# Design review: a minibinder against the Alsin DH domain

The target is the DH domain of human Alsin.

Target sequence: GYIASLHELATTERRFYSKLSDIKSQILRPLLSLENLGTTTTVQLLQEVASRFSKLCYLIGQHGASLSSFLHGVKEARSLVILKHSSLFLDSYTEYCTSITNFLVMGGFQLLAKPAIDFLNKNQELLQDLSEVNDENTQLMEILNTLFFLPIRRLHNYAKVLLKLATCFEVASPEYQKLQDSSSCYECLALHLGRK

Starting binder sequence: MTEEQFEAFKEEAEKKVDDFLAEHDGDFDEDEESSILKEVIDSFYPYLADEFKDEIFDYLDELFERIENN

Predicted starting complex, target first:
Amino acid sequence: GYIASLHELATTERRFYSKLSDIKSQILRPLLSLENLGTTTTVQLLQEVASRFSKLCYLIGQHGASLSSFLHGVKEARSLVILKHSSLFLDSYTEYCTSITNFLVMGGFQLLAKPAIDFLNKNQELLQDLSEVNDENTQLMEILNTLFFLPIRRLHNYAKVLLKLATCFEVASPEYQKLQDSSSCYECLALHLGRK
Amino acid sequence: MTEEQFEAFKEEAEKKVDDFLAEHDGDFDEDEESSILKEVIDSFYPYLADEFKDEIFDYLDELFERIENN
């Protein structure tokens, strides 16, 4: 039912938050700390990616914490942040997608200086684990692309769970309509960003 | 980010929240709430990727609580 679906969402959101936190702390932060990362333009584009990634990570963490607080009786039922603040989430995903797309169009990770490439190669097993790429022969650049598009892929999961939650209400109810509309927004965005 | 920069951004965010609450007199919808939350988060945009500034996110939690409790 409704509560069971919220527990599932909370569990997967906490797991996803942990993965994004690991990407930030173990990949992005050390990479951006290197003295010679690349050209000024490349560094600025990657810093934009990291800033938008950090914003998403914060929002996802808040979502998971709010769900947990509700399910343990600490907060009211209005703690479903992806529904309550859907425009904030959708805008943040769009901004992130723009940042990663701009970075990749300019050459992306292939334009990084040797110390940065060496760092990424040394961490290839970690990158593969975080990206959930199953093929051990996948090249580093493909692993990186998969990894930084994981947040975009999560949008489908939000659309799916919102639709599942909607089925707990009467079709004529305002709750159903709000959940259905939000689900459609997340799915529409996921399809739009995935075509790029 | 220096301590002086962090304090300046906090002062800017505080002003935005204060102005928002005064303008709406505590009467705002979810879209308006989402808008001010976005504006506050974006006040720290240049430093969101900063390696060790959990203080930024702790401060954001305080501001969000002010908005929610009004």
């Amino acid at each position: 039912g409704y509560i069971a679906s919220l527990h599932e969402l909370a569990t997967t959101e906490r797991r996803f938050y942990s993965k994004l936190s690991d990407i930030k702390s173990q990949i992005l932060r050390p990479l951006l700390s290197l003295e010679n990362l690349g050209t000024t333009t490349t560094v600025q584009l990657l810093q934009e990616v990291a800033s938008r990634f950090s914003k998403l990570c914060y929002l996802i963490g808040q979502h998971g914490a709010s769900l947990s607080s509700f399910l343990h009786g600490v907060k009211e039922a209005r703690s479903l942040v992806i529904l309550k603040h859907s425009s904030l989430f959708l805008d943040s995903y769009t901004e992130y997608c723009t940042s990663i797309t701009n970075f990749l169009v300019m050459g992306g990770f292939q334009l990084l200086a040797k110390p940065a490439i060496d760092f990424l190669n040394k961490n290839q097993e970690l990158l593969q684990d975080l990206s959930e790429v199953n093929d051990e022969n996948t090249q580093l650049m493909e692993i990186l692309n998969t990894l930084f598009f994981l947040p975009i892929r999560r949008l489908h999961n939000y659309a799916k769970v919102l639709l599942k939650l909607a089925t707990c209400f009467e079709v004529a109810s305002p709750e159903y309509q709000k959940l259905q509309d939000s689900s459609s927004c997340y799915e529409c965005l996921a399809l739009h960003l995935g075509r790029k | 980010m220096t301590e002086e920069q962090f304090e300046a951004f906090k002062e800017e965010a505080e002003k935005k929240v204060d102005d928002f609450l005064a303008e709406h007199d505590g009467d705002f919808d979810e879209d308006e709430e989402s808008s001010i939350l976005k504006e506050v988060i974006d006040s720290f945009y240049p430093y969101l990727a900063d390696e060790f500034k959990d203080e930024i996110f702790d401060y954001l939690d305080e501001l969000f609580e002010r908005i929610e409790n009004n």

All structures and binding changes described here are computed predictions, not measurements.

## Binder helices 2 and 3 and their connecting loop

The variant with F to E at position 57 is predicted to keep its affinity. In helix 3, the phenylalanine rests against target Y58; the glutamate preserves that contact and adds a salt bridge to target K24. Losses elsewhere, including the bridge from binder K38 to target E95, may offset the gain. The starting design remains the parent.

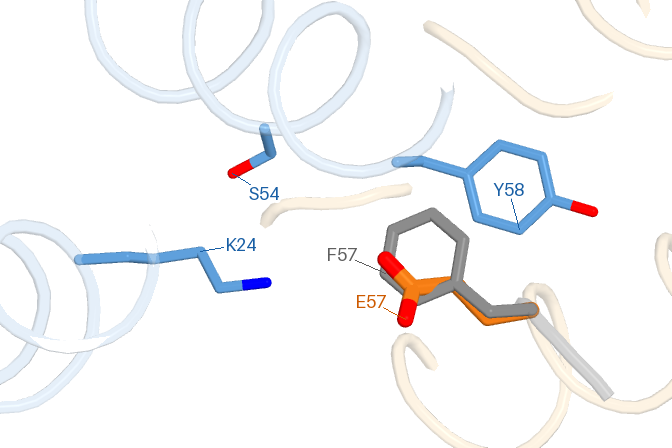
F to E at position 57, with the old side chain in gray, the new one in orange, and target K24, S54 and Y58 in blue. These views use one predicted model apiece and draw its polar contacts as dashes; the description keeps to bonds found in a majority of the models.

Together, L to T at position 37 and F to V at position 57 severely compromise predicted affinity. In the parent, L37 lies against target H85 and F57 against target Y58. Smaller, β-branched residues could weaken both contacts and both helices, but the variant cannot be placed reliably, so this is conjecture. Neither mutation is kept.

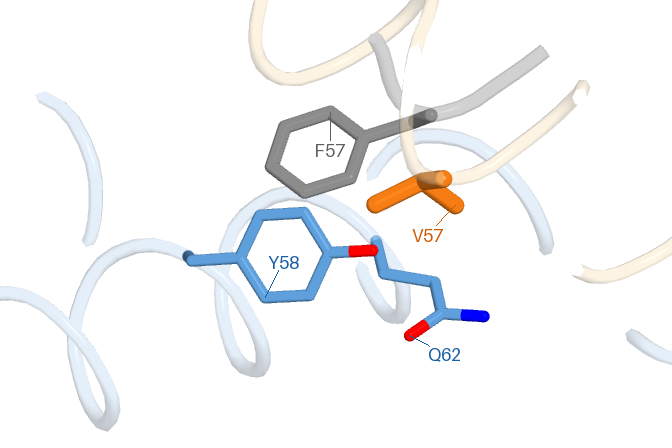
F to V at position 57 near target Y58 and Q62, with the old binder overlaid on the new pose.

The sequence containing E to Y at position 51 is expected to bind about as tightly as the parent. This loop glutamate has no lasting partner, and the tyrosine only grazes target R29. Binder F52 gains contact with target K24 and L28, while binder L48 loses a backbone hydrogen bond to target S54. The parent stands.

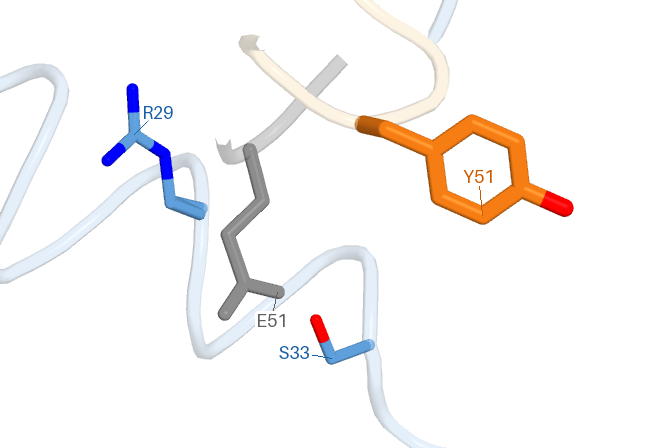
E to Y at position 51, with target R29 and S33.

For Y to H at position 45 with K to G at position 53, predicted binding is lower. The parent's Y45 hydrogen-bonds to target E48 and lies along target S51 and R52, while its K53 has no stable contact. Glycine may loosen helix 3, but there is no dependable pose, and the two effects cannot be separated. Both are dropped.

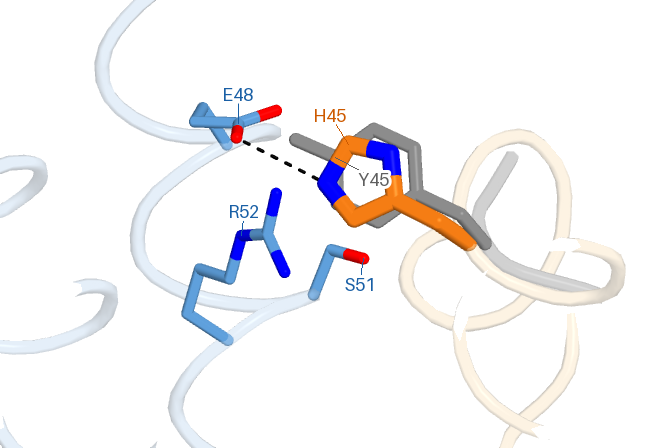
Y to H at position 45, with target E48, S51 and R52.

The variant with K to F at position 38 retains its modelled affinity. The helix 2 lysine has mixed surroundings: it bridges to target E95 and touches target L88, but sits near the target's positive K55. With phenylalanine the binder docks differently, setting the ring among target L59, Q62, H63, V81, H85 and F89. This arrangement offers no clear advantage and is not adopted.

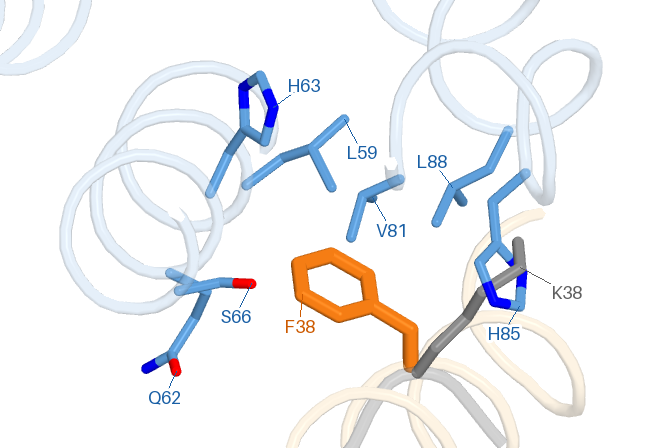
K to F at position 38 near target L59, Q62, H63, V81 and H85, with the old binder overlaid on the new pose.

Combining Y to R at position 45 with E to K at position 51 reduces predicted affinity. Both add positive charge, and position 45 faces target R52 in the parent, so repulsion is plausible. The modelled placement is too uncertain to confirm it, and the parent stays.

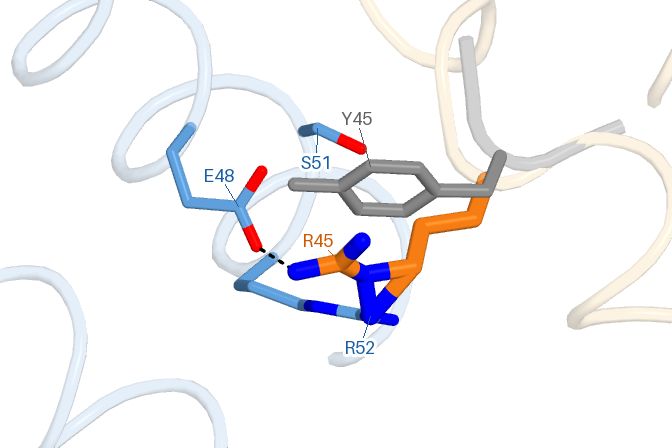
Y to R at position 45, with target E48, S51 and R52.

The sequence containing S to V at position 34 and Y to P at position 45 is predicted to bind with much the same tightness. Valine trades a hydrogen bond to target H85 for packing against target H85 and L88. Proline gives up the tyrosine's contacts, and a backbone hydrogen bond links it to target Y58 as the binder shifts. Binder E30 loses target K84 and K178, so gains and losses may cancel. Neither mutation carries forward.

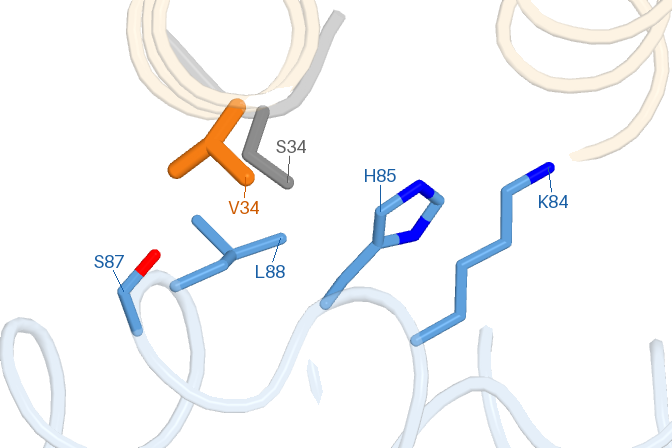
S to V at position 34, with target K84, H85, S87 and L88.

## The target surface from E48 to Q62

For F to N at position 64, computed binding is higher. The helix 3 phenylalanine leans on target Y58, whereas asparagine hydrogen-bonds to target Q62, an amide well suited to pair with its own. Binder L37 also gains contact with target L88, and binder F57 with target C57. Engaging Q62 may be worth more than the lost ring contact. This variant becomes the parent.

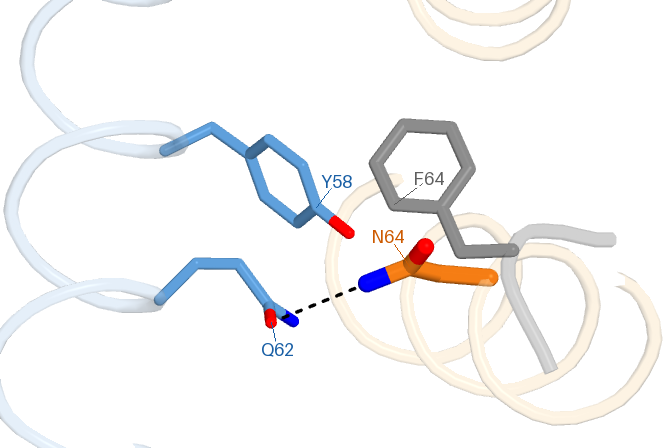
F to N at position 64, with target Y58 and Q62.

The variant with Y to H at position 45 and A to S at position 49 is expected to hold its affinity. Histidine preserves much of the tyrosine's role, hydrogen-bonding to target E48 and S51 and touching target R52. Serine meets target A50 just as alanine does. The pair is not kept, but it suggests that histidine alone may not explain the earlier loss alongside glycine at position 53.

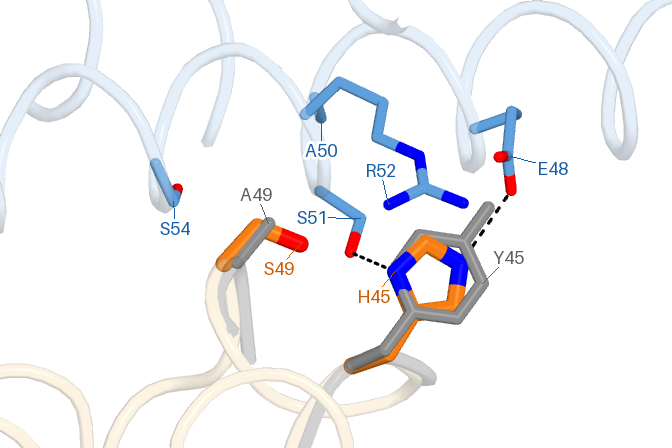
Y to H at position 45 and A to S at position 49, with target E48, A50, S51, R52 and S54.

The paired mutations Y to D at position 45 and L to M at position 48 compromise modelled affinity. The binder slides: position 45 leaves target E48, S51 and R52 for a backbone hydrogen bond to target Y58, and position 48 moves from target K55 to that same tyrosine. Binder K38 ends up near the like-charged target R52. A short acid may be a poor neighbor for target E48, though methionine could share responsibility. Both are discarded.

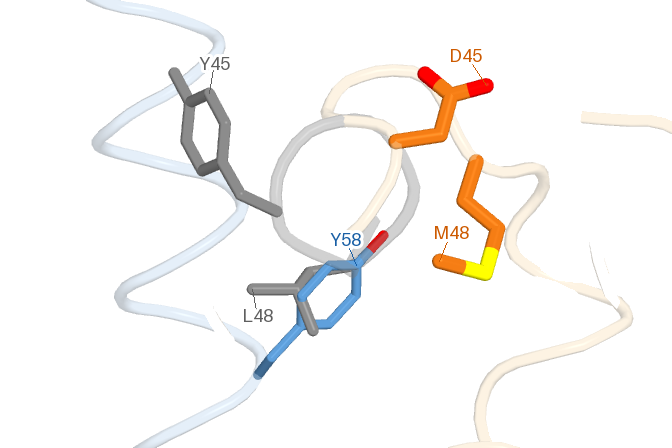
Y to D at position 45 and L to M at position 48 near target Y58, with the old binder overlaid on the new pose.

The sequence containing Y to L at position 45, F to E at position 57 and N to W at position 64 is predicted to bind far more tightly. Leucine loses the hydrogen bond to target E48, keeps the backbone bond to target S51, and nestles against target S51, R52 and K55. The long aliphatic stems of arginine and lysine can accommodate such a nonpolar neighbor.

Glutamate again pairs with target K24 while staying against target Y58. Tryptophan replaces the asparagine's hydrogen bond with broad packing across target Y58, L59, Q62 and V81. Since the glutamate alone makes little difference in the starting design, the new packing is a plausible source of the gain, but no single mutation can be credited. All three enter the parent.

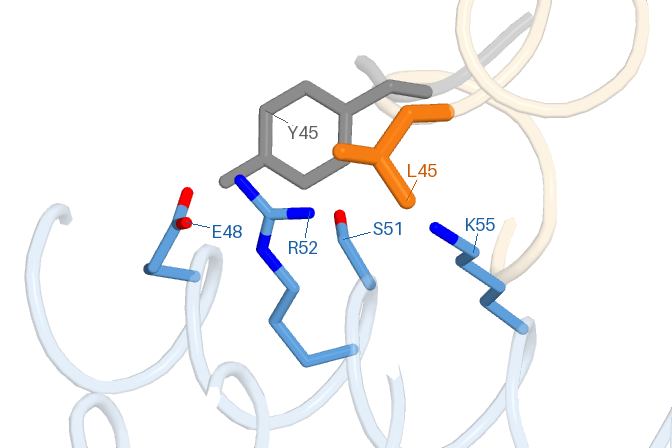
Y to L at position 45, with target E48, S51, R52 and K55.

## Binder helix 1 and the interface rim

For E to K at position 23, predicted binding is steady. Neither side chain makes lasting contact with the target from this helix 1 site, which probably explains why charge reversal is tolerated. The parent is unchanged.

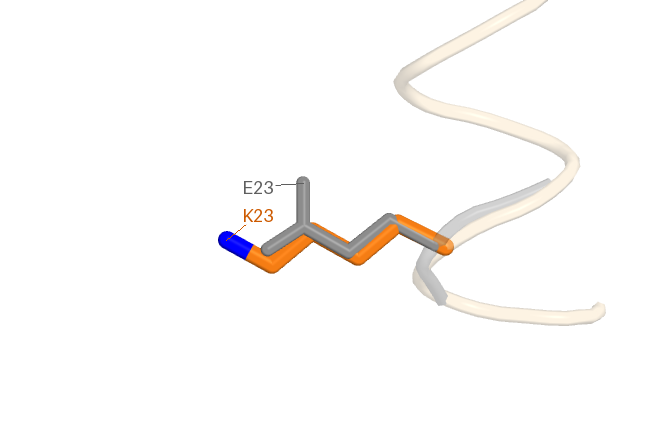
E to K at position 23, with no target residue close enough to draw.

The variant with D to Y at position 50 loses predicted affinity. The loop aspartate brushes target R29, while tyrosine skims target Q47 instead. Binder A49 leaves target A50, although binder W64 gains target L88. Removing an acid near R29 may matter, but such faint contacts do not clearly explain the loss. The aspartate stays.

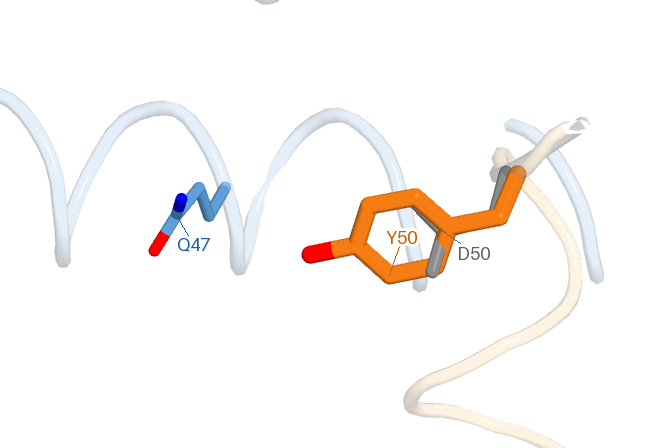
D to Y at position 50, with target Q47.

Together, E to D at position 30 and S to A at position 35 leave computed affinity essentially intact. The shorter acid still touches target K84 and bridges to target K178, and position 35 has no persistent partner in either form. New hydrogen bonds from binder E68 and N69 to target R78 bring no evident benefit, and the pair is not retained.

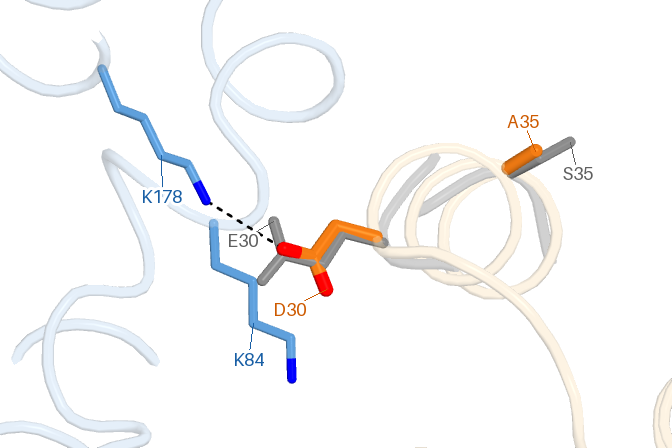
E to D at position 30 and S to A at position 35, with target K84 and K178.

## The target patch at K24 and R29

The sequence containing D to T at position 29 and K to S at position 53 is expected to bind more tightly. In this parent, K53 holds its positive charge close to target K24 and R29. Serine removes that charge and hydrogen-bonds to both. Binder position 29 makes no stable target contact before or after, so relief of repulsion at position 53 is the likelier explanation, though it is not tested alone. Both mutations join the parent.

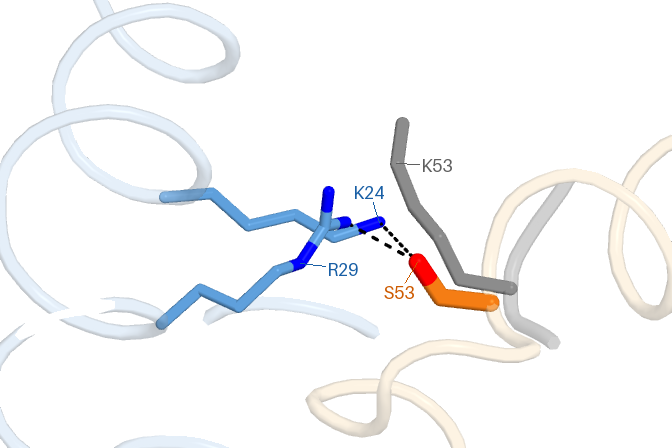
K to S at position 53, with target K24 and R29.

For S to E at position 53, modelled binding is about level. Glutamate turns the serine's hydrogen bonds into salt bridges with target K24 and R29, while binder W64 loses contact with target V81. That loss, or the cost of desolvating a charge, may cancel the attraction. Serine is retained.

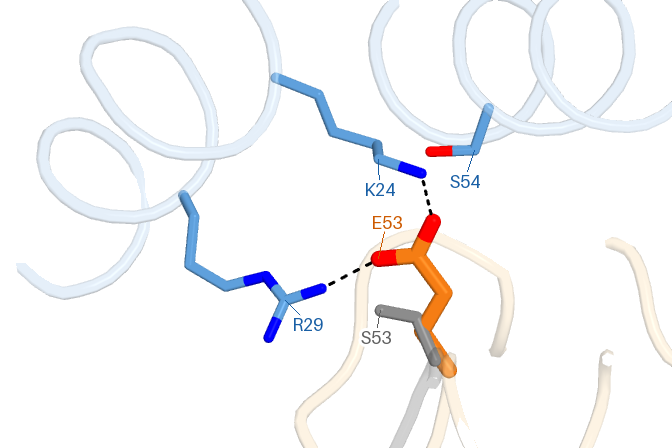
S to E at position 53, with target K24, R29 and S54.

## The whole interface

The best design carries D to T at position 29, Y to L at position 45, K to S at position 53, F to E at position 57 and F to W at position 64. Its interface is modelled with confidence, and it is predicted to bind far more tightly than the starting binder.

Final binder sequence: MTEEQFEAFKEEAEKKVDDFLAEHDGDFTEDEESSILKEVIDSFLPYLADEFSDEIEDYLDELWERIENN

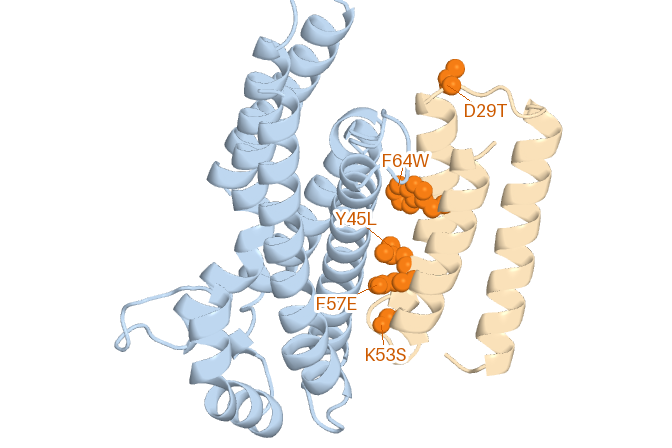
The final complex, with the target in pale blue, the binder in pale orange and side chains that differ from the start as orange spheres.

The predictions favor a packed center around target Y58, supplied by binder I41, E57, L60 and W64, with binder D61 hydrogen-bonding to target Y58 and Q62. At position 64 they prefer a side chain that reaches Q62, as both asparagine and tryptophan do. At position 45 they lean toward an uncharged residue, with leucine in the best combination. Near target K24 and R29, serine and glutamate serve about equally at position 53, and position 57 accepts glutamate or phenylalanine.

Along helix 2, the favored pose keeps acids at positions 30, 33 and 42 opposite target K178, K84 and K55, respectively, and binder S34 and L37 against target H85. The predictions argue against tyrosine at position 50. With less certainty, because these mutations come in pairs, they also disfavor arginine or aspartate at position 45, lysine or glycine at position 53, and small β-branched residues at positions 37 and 57 together.